The target is an acyl-CoA thioesterase from Myxococcia.

Target sequence: MTHVMTDKPRSTVHIRVNYADVDRMGLLHHSVYLKYMERTREEFIRRRNGAYAAMEDAGMLIVVVEANLKYKRPARFDDVLAITLELYEVGAASLRIAYEVRRVGEDDPIATATTRHALVSREGRALRLTEEIRALLARDEVVSRHGELG

Starting minibinder sequence: MTLEEIFMQFGADNISITFNDEDTLTLTYYDEELKGEVELRVRRPADGDGDDYEIVEVTFRPDRRRR

Structure prediction before any mutation:
Amino acid sequence: MTHVMTDKPRSTVHIRVNYADVDRMGLLHHSVYLKYMERTREEFIRRRNGAYAAMEDAGMLIVVVEANLKYKRPARFDDVLAITLELYEVGAASLRIAYEVRRVGEDDPIATATTRHALVSREGRALRLTEEIRALLARDEVVSRHGELG
Amino acid sequence: MTLEEIFMQFGADNISITFNDEDTLTLTYYDEELKGEVELRVRRPADGDGDDYEIVEVTFRPDRRRR
């Protein structure tokens, strides 16, 4: 057994780059990367049974305060991207998430990213992470369809 | 991409430019579609022509809540 079971919580999703996702030069725009990252966060939470329900019961939203993307190589139409999300830091009222984007069949990432998040109510008021939600987000994932999206 | 192409794509009249070094610029603008501030770090590749840049890093700070 390797690194994953003893470290920070993570999930990997696979996303195929659609024709509508690329610009005229066939390259993936940063706004699309932000959408892929959002979908990956949603799947991360979904794979932790009870996490969405507990967040809903607490009236808690996890919102992006800042995103940073670093590009190494372009993604192109019809690439299948493996995006690994790692919940890097869990504070009392904030989260930091790291992402590695790899083209399937390649070992080195083509892009990396981070997001910083605040916890807020539906009205925008700052909230603190409950111990229940913290524990749910820290669990190992439950994968029912082997992590496939779309 | 040339700087002109970047300006056309991202709204030239509202871009702030910071010169980081000889080959690297930071372009800052408000993105109306994303609803937030975007900082683009762009770099002239060593093997490109004299006015070609590539985006190497993006920082985005939304002005409203996003999930």
């Amino acid at each position: 057994m390797t690194h994953v079971m003893t470290d920070k919580p993570r999930s990997t999703v696979h996303i195929r780059v659609n024709y509508a996702d690329v610009d005229r030069m066939g390259l993936l725009h940063h706004s699309v990367y932000l959408k892929y990252m959002e979908r990956t966060r949603e799947e991360f939470i979904r794979r932790r049974n009870g996490a969405y329900a507990a967040m809903e019961d607490a009236g808690m939203l996890i919102v992006v305060v800042e995103a940073n993307l670093k590009y190494k190589r372009p993604a192109r139409f019809d690439d299948v991207l493996a995006i690994t999300l790692e919940l890097y830091e869990v504070g009392a009222a904030s989260l930091r998430i790291a992402y590695e984007v790899r083209r399937v069949g390649e070992d080195d990432p083509i892009a990396t990213a981070t997001t910083r998040h605040a916890l807020v109510s539906r009205e925008g008021r700052a909230l603190r992470l409950t111990e229940e939600i913290r524990a749910l987000l820290a669990r190992d994932e439950v994968v029912s369809r082997h992590g496939e999206l779309g | 991409m040339t700087l002109e192409e970047i300006f056309m794509q991202f709204g030239a009249d509202n871009i702030s430019i910071t010169f980081n070094d000889e080959d690297t610029l930071t372009l800052t603008y408000y993105d109306e579609e994303l609803k937030g501030e975007v900082e683009l770090r762009v770099r002239r590749p060593a093997d490109g022509d004299g006015d070609d840049y590539e985006i190497v890093e993006v920082t985005f700070r939304p002005d409203r809540r996003r999930r």

All structures and effects described here come from comparing computer predictions, and none has been measured.

The first step changes the binder's phenylalanine 7 to isoleucine, phenylalanine 60 to tryptophan, arginine 65 to phenylalanine and arginine 67 to asparagine. Phe7 has no stable contact, while Phe60 rests on target Leu34 and pairs its backbone with Ala67. Arg65 lies against target Val63, Val120 and Gly124 and hydrogen-bonds to the Arg122 backbone, and Arg67 contacts Arg41 and Leu61. The set is predicted to be tolerated, without gain, so the starting design remains the running best. Trp60 adds target Val64 and Ala67 to its packing, but Phe65 keeps only Gly124 and Asn67 makes only faint contact. Gains and losses may cancel.

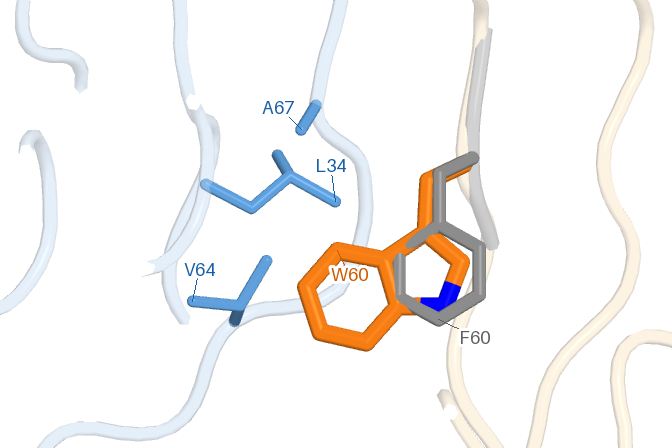
Phenylalanine 60 to tryptophan beside target Leu34, Val64 and Ala67, with the old side chain gray, the new one orange and target residues blue. These views use one predicted model apiece and draw its polar contacts as dashes; the description keeps to bonds found in a majority of the models.

Next, the binder's glutamate 57 goes to leucine. This glutamate, on the fourth strand, hydrogen-bonds to target Asn68 and forms a salt bridge with Lys70. The variant is much less likely to bind, by the model, and is dropped. It cannot be placed reliably on the target, plausibly because leucine offers these polar neighbors neither charge nor hydrogen bonds.

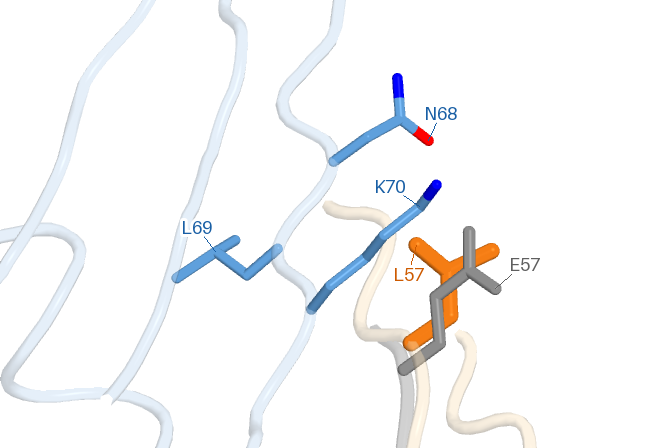
Glutamate 57 to leucine, with target Asn68, Leu69 and Lys70.

The following step combines tyrosine 29 to phenylalanine, glutamate 57 to glycine, arginine 61 to glutamate and arginine 67 to lysine. Besides the contacts of Glu57 and Arg67, the original binder has Tyr29 grazing target His30 and Arg61 in a salt bridge with Glu66. The combination underperforms in silico and is set aside. The binder sits differently, and none of the new residues holds a lasting contact. Removing both salt bridges is a possible cause, though no single substitution can be blamed.

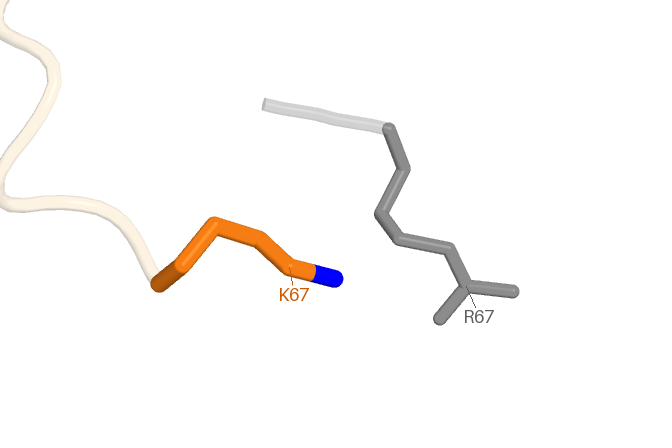
Arginine 67 to lysine, with the old binder overlaid on the new pose and no target residue near enough to draw.

Another step takes glutamate 57 to arginine, again replacing the binder's partner for target Asn68 and Lys70. This is predicted to impair binding severely and is not kept. No trustworthy pose emerges. Arginine could be repelled by Lys70, and together with the leucine result this suggests that the site prefers an acidic side chain.

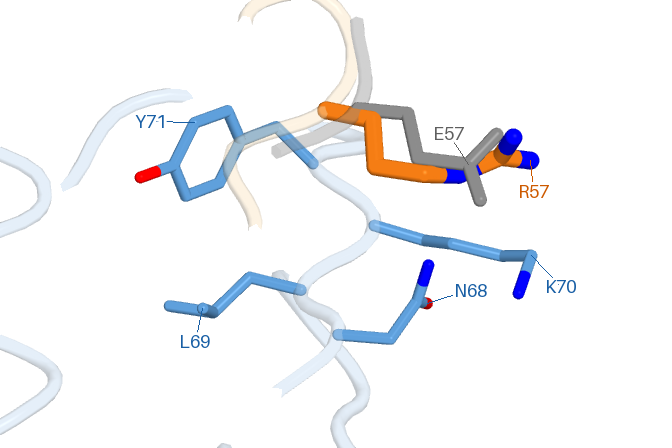
Glutamate 57 to arginine, overlaid on the earlier design's pose, with target Asn68, Leu69, Lys70 and Tyr71.

The binder's valine 58 then goes to alanine. The valine touches target His30, Leu69 and Tyr71, and its backbone hydrogen-bonds to Leu69. The substitution is predicted to be tolerated, leaving the running best unchanged. Alanine keeps the backbone bond and the Tyr71 contact, while binder Leu40 and Ile55 close in on His30, which may compensate for the smaller side chain.

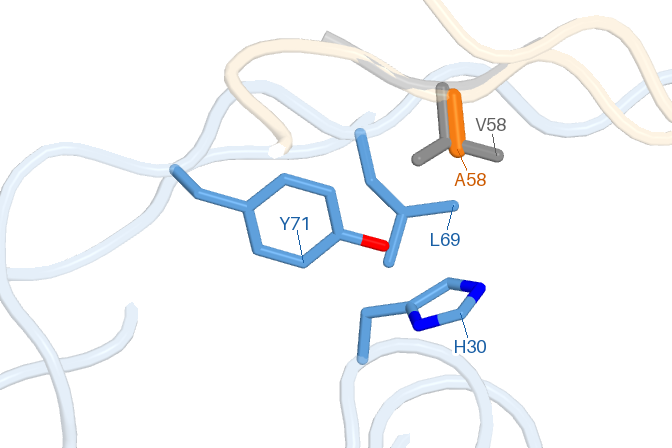
Valine 58 to alanine, with target His30, Leu69 and Tyr71.

The next step changes leucine 34 to isoleucine, valine 58 to serine, threonine 59 to alanine and arginine 66 to methionine. Alongside Val58's contacts, binder Leu34 meets target Ser31 and Leu34, Thr59 touches Glu66 and hydrogen-bonds to Asn68, and Arg66 pairs its backbone with Val64. The variant performs about equally in silico and is not adopted. Ile34 and Ala59 make only slight contact, and Glu57 loses its Asn68 bond and its salt bridge. Possibly offsetting this, Ser58 hydrogen-bonds to target Tyr71, Met66 leans on Val64, and Leu40 and Ile55 again reach His30.

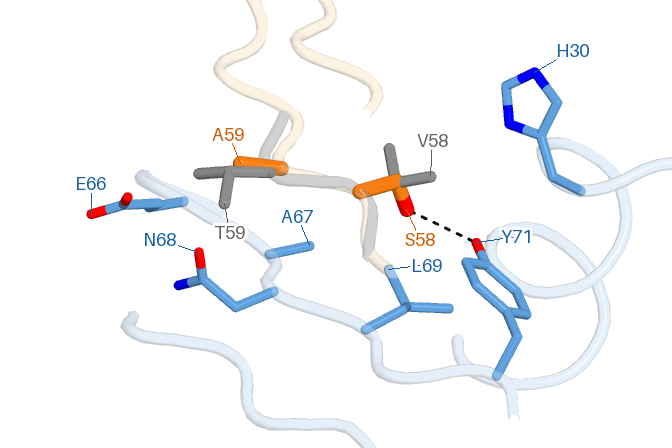
Valine 58 to serine and threonine 59 to alanine, with target His30, Glu66, Ala67, Asn68, Leu69 and Tyr71.

On the binder's first strand, isoleucine 17 goes to glutamate, at a position with no regular target contact. The predicted effect is neutral, and isoleucine stays. Glutamate does not engage the target either, which probably explains the indifference.

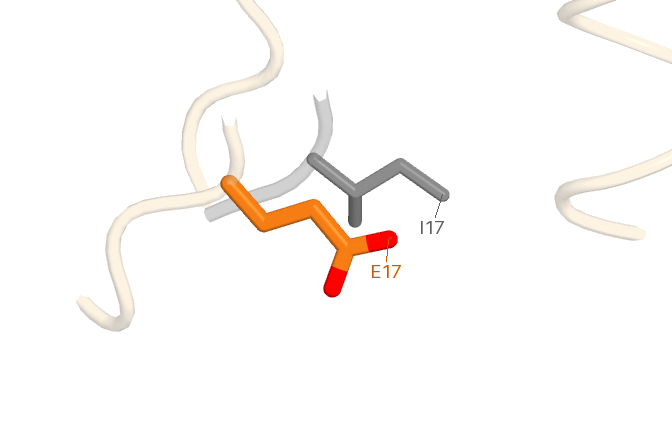
Isoleucine 17 to glutamate, with no target residue near enough to draw.

A further step pairs phenylalanine 10 to tyrosine with tyrosine 29 to glutamine. Phe10, on the binder's helix, sits against target His30, which Tyr29 only brushes. The result is expected to be a weaker binder and is discarded. Tyr10 still touches His30, and Gln29 has no lasting contact, so the contacts explain little. Losing an aromatic ring at 29 might unsettle the binder's own fold.

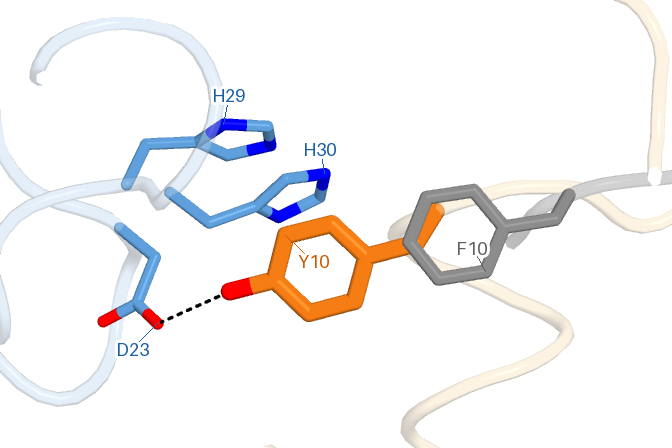
Phenylalanine 10 to tyrosine, with target Asp23, His29 and His30.

On the binder's third strand, leucine 40 goes to methionine. The leucine is only just in touch with target His30. This variant outperforms the starting design in silico and becomes the running best. Met40 now lies properly against His30, as does Ile55, while Val58 draws away from His30 and the Leu69 side chain. The longer, more flexible methionine probably fits the histidine ring better.

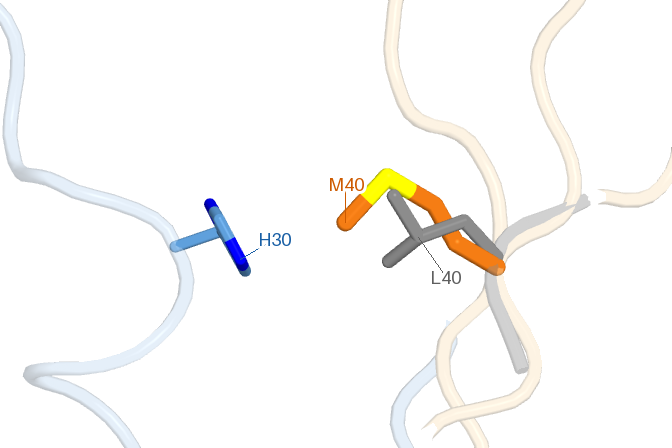
Leucine 40 to methionine, with target His30.

With Met40 in place, a step changes isoleucine 17 to valine, aspartate 21 to serine, tyrosine 29 to phenylalanine and arginine 65 to phenylalanine. Of these binder residues only Arg65 has stable contacts, touching target Val63 and hydrogen-bonding to the Arg122 backbone. The set is predicted to improve binding, and all four substitutions enter the running best. Phe65 gives up the hydrogen bond but covers target Val63, Val120 and Gly124, a nonpolar patch that should suit a ring. The others remain off the interface, though their share of the gain cannot be separated.

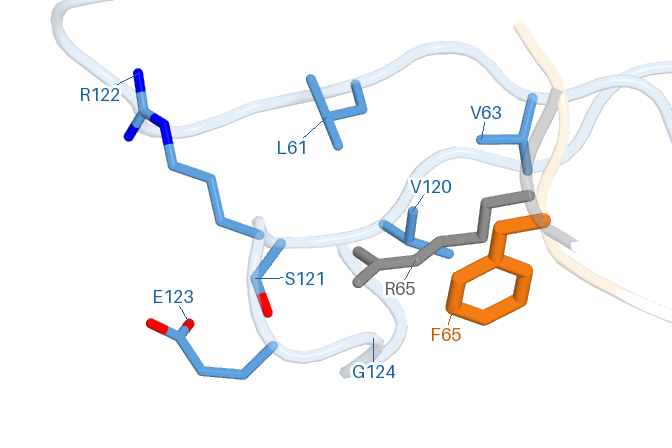
Arginine 65 to phenylalanine, with target Leu61, Val63 and Val120 through Gly124.

The binder's arginine 66 then goes to methionine on its own. This loop residue holds target Val64 through a backbone hydrogen bond. The variant is about as likely to bind, by the model, and arginine is retained. Methionine preserves the bond and adds side-chain contact with Val64, so the backbone seems to be what counts here.

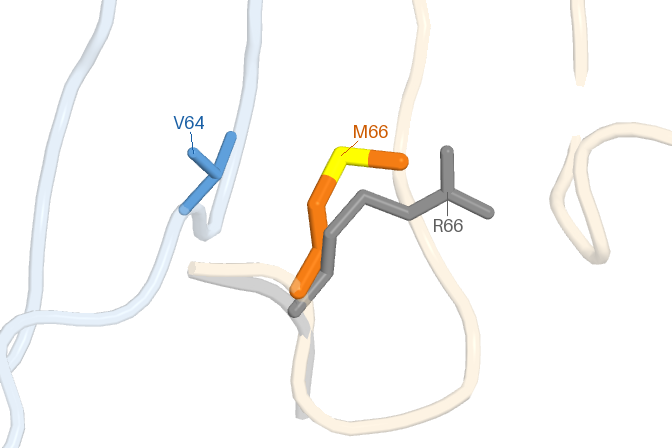
Arginine 66 to methionine, with target Val64.

Next comes phenylalanine 60 to glutamine, replacing the binder ring that rests on target Leu34. The substitution is predicted to be highly damaging and is rejected. The backbone bond to target Ala67 survives, but the Leu34 contact disappears. Binder Leu34 also lets go of target Ser31 and Leu34, and Pro62 leaves Val64. The ring appears to anchor a hydrophobic cluster that a polar amide cannot support.

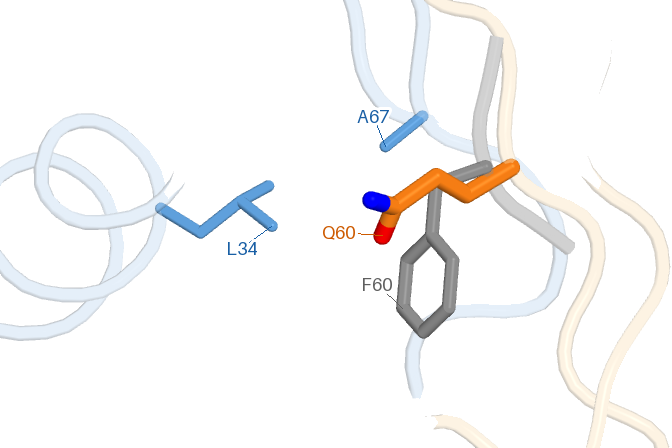
Phenylalanine 60 to glutamine, with target Leu34 and Ala67.

The following step joins glutamate 57 to aspartate with phenylalanine 65 to methionine. In the running best, Glu57 hydrogen-bonds to target Asn68 and touches Lys70, while Phe65 covers Val63, Val120 and Gly124. The pair underperforms in silico and is left behind. Asp57 keeps only Lys70, and Met65 misses Gly124. Either the acid's shorter reach or the missing ring could be responsible.

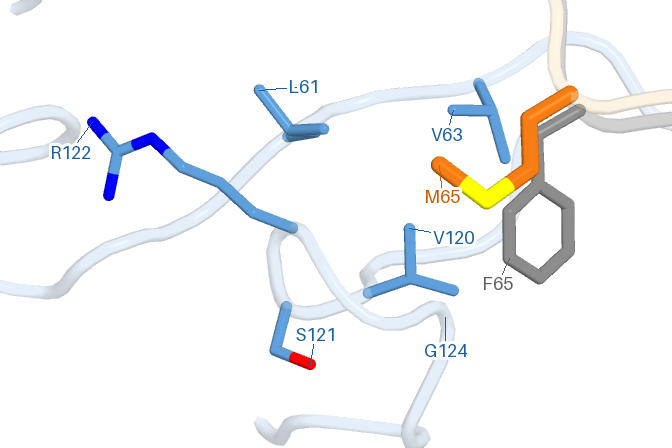
Phenylalanine 65 to methionine, with target Leu61, Val63, Val120, Ser121, Arg122 and Gly124.

At the end of the binder's fourth strand, proline 62 goes to leucine. The proline sits against target Val64. The variant is expected to be a far weaker binder, so proline stays. Leu62 keeps that contact and adds a backbone bond to target Val65, and Phe60 gains packing with Ala67 and Leu69. However, binder Leu34 loses Ser31 and Met40 loses His30. Proline's rigidity may hold the binder where it can reach both the target's strand and its helix.

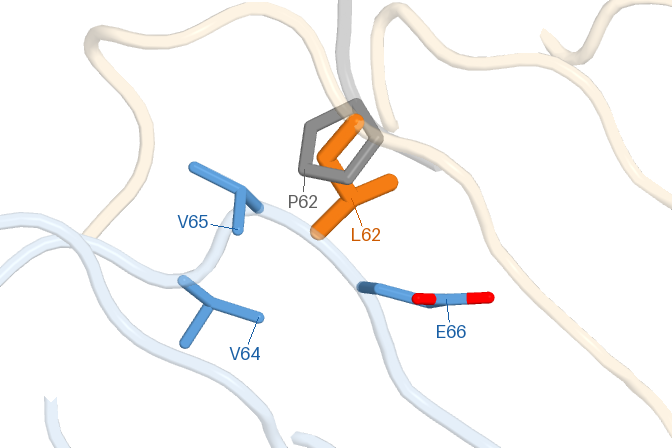
Proline 62 to leucine, with target Val64, Val65 and Glu66.

Another step changes isoleucine 55 to valine, valine 58 to isoleucine, arginine 66 to proline and arginine 67 to glutamine. Binder Ile55 touches target His30 and Tyr71, Val58 contacts Leu69 and Tyr71, Arg66 bonds to Val64, and Arg67 engages Arg41 and Leu61. Together these are predicted to impair binding and are not carried forward. Val55 and Ile58 keep their partners, but Pro66 and Gln67 disengage, and the contacts of binder Leu34 with Ser31 and Met40 with His30 vanish. Proline has no backbone NH to donate, which may help release the tail.

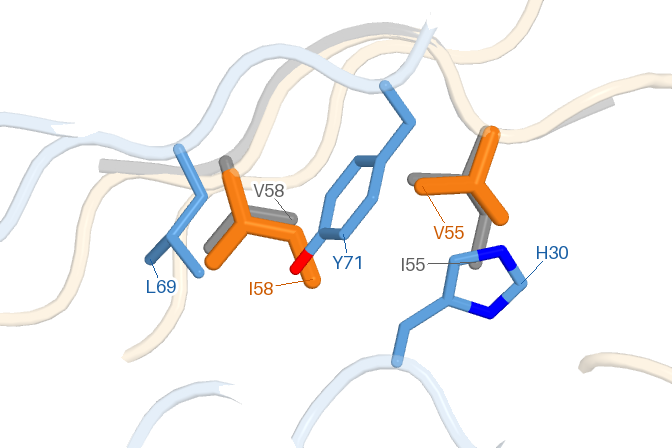
Valine 58 to isoleucine and isoleucine 55 to valine, with target His30, Leu69 and Tyr71.

The binder's valine 56 then goes to isoleucine, along with phenylalanine 60 to serine. Their backbones pair with target Tyr71 and Ala67 respectively, and Phe60 also covers Leu34. This design is less likely to bind, by the model, and is dropped. Both backbone bonds persist, but neither Ser60 nor binder Leu34 holds target Leu34. The resemblance to the glutamine variant points to the lost ring.

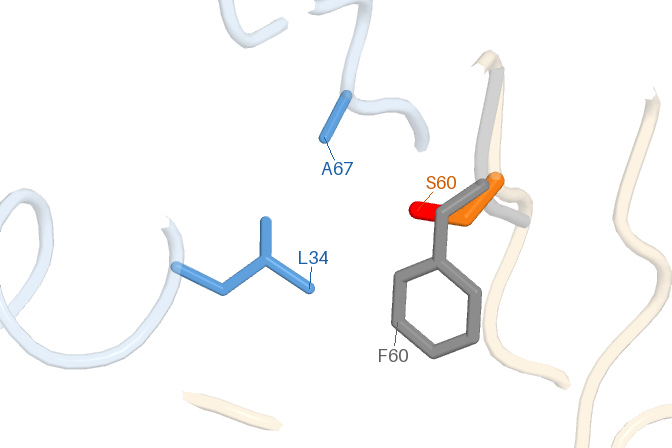
Phenylalanine 60 to serine, with target Leu34 and Ala67.

On the binder's helix, a step changes glutamine 9 to glutamate and phenylalanine 10 to tyrosine. Neither residue has a stable target contact in the running best. The pair is predicted to be advantageous and joins the running best. Glu9 hydrogen-bonds to target His29 and Tyr10 to His30, plausibly because a carboxylate and a hydroxyl are good partners for histidine. Tyr10 made no such bond in the earlier variant with Gln29, so its value may depend on its surroundings.

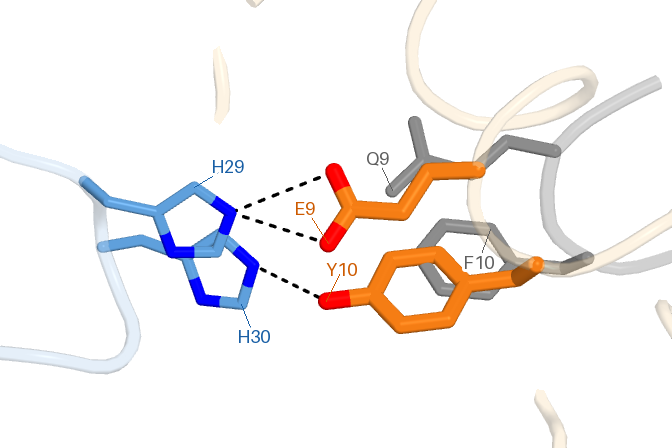
Phenylalanine 10 to tyrosine and glutamine 9 to glutamate, with target His29 and His30.

The next step combines methionine 1 to asparagine, glutamate 57 to asparagine, valine 58 to serine and phenylalanine 65 to histidine. Binder Met1 skims target His29 and His30, Glu57 holds Asn68 and Lys70, Val58 meets Leu69 and Tyr71, and Phe65 covers its nonpolar patch. The variant underperforms in silico and is not adopted. Asn1 only grazes target Met25, Asn57 loses Asn68, and His65 scarcely reaches Val63 and Val120. Ser58 again bonds to Tyr71 and was tolerated in an earlier combination, making 57 and 65 the likelier causes.

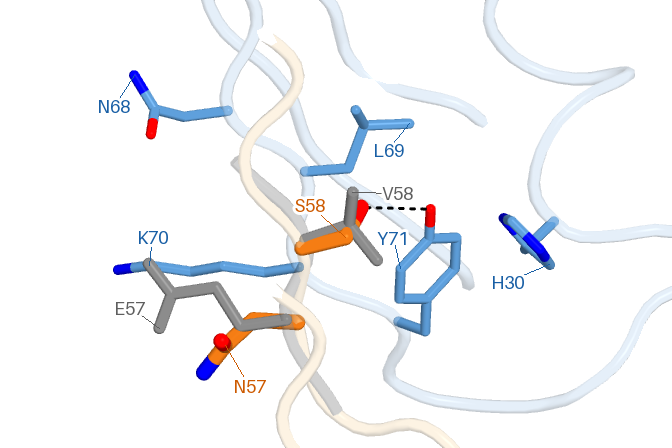
Valine 58 to serine and glutamate 57 to asparagine, with target His30, Asn68, Leu69, Lys70 and Tyr71.

The overall best design carries Glu9, Tyr10, Val17, Ser21, Phe29, Met40 and Phe65. It is expected to be a much stronger binder than the starting design, and its interface is predicted with confidence.

Final sequence: MTLEEIFMEYGADNISVTFNSEDTLTLTFYDEELKGEVEMRVRRPADGDGDDYEIVEVTFRPDRFRR

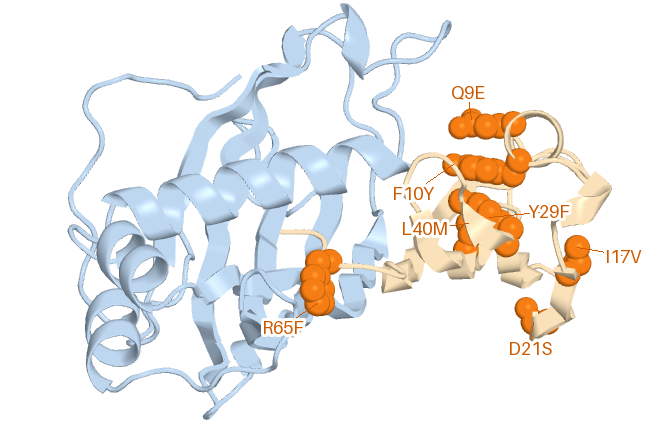
The whole final complex, with the target pale blue, the binder pale orange and side chains that differ from the start as orange spheres.

The predictions favor a binder that pairs its backbone with the target's strand, using positions 56, 58, 60 and 66 against target Tyr71, Leu69, Ala67 and Val64. Along this stretch they favor glutamate at 57 facing Asn68 and Lys70, an aromatic ring at 60 over target Leu34, and proline at 62 beside Val64. Thr59 and Arg61 supply further polar contacts to target Asn68 and Glu66. Methionine at 40 suits target His30. Hydrogen-bonding side chains at 9 and 10 for the target's histidines, and phenylalanine at 65 for its Val63 and Val120 patch, are also favored, though only tested in combinations. Binder positions 17 and 58, and the side chain at 66, allow some freedom.

The model argues against leucine or a positive charge at 57, polar residues at 60 and leucine at 62. Less certainly, it disfavors shorter side chains at 57 and proline at 66. New local contacts do not appear to compensate when the binder loses its hold on the target's helix at His30, Ser31 and Leu34.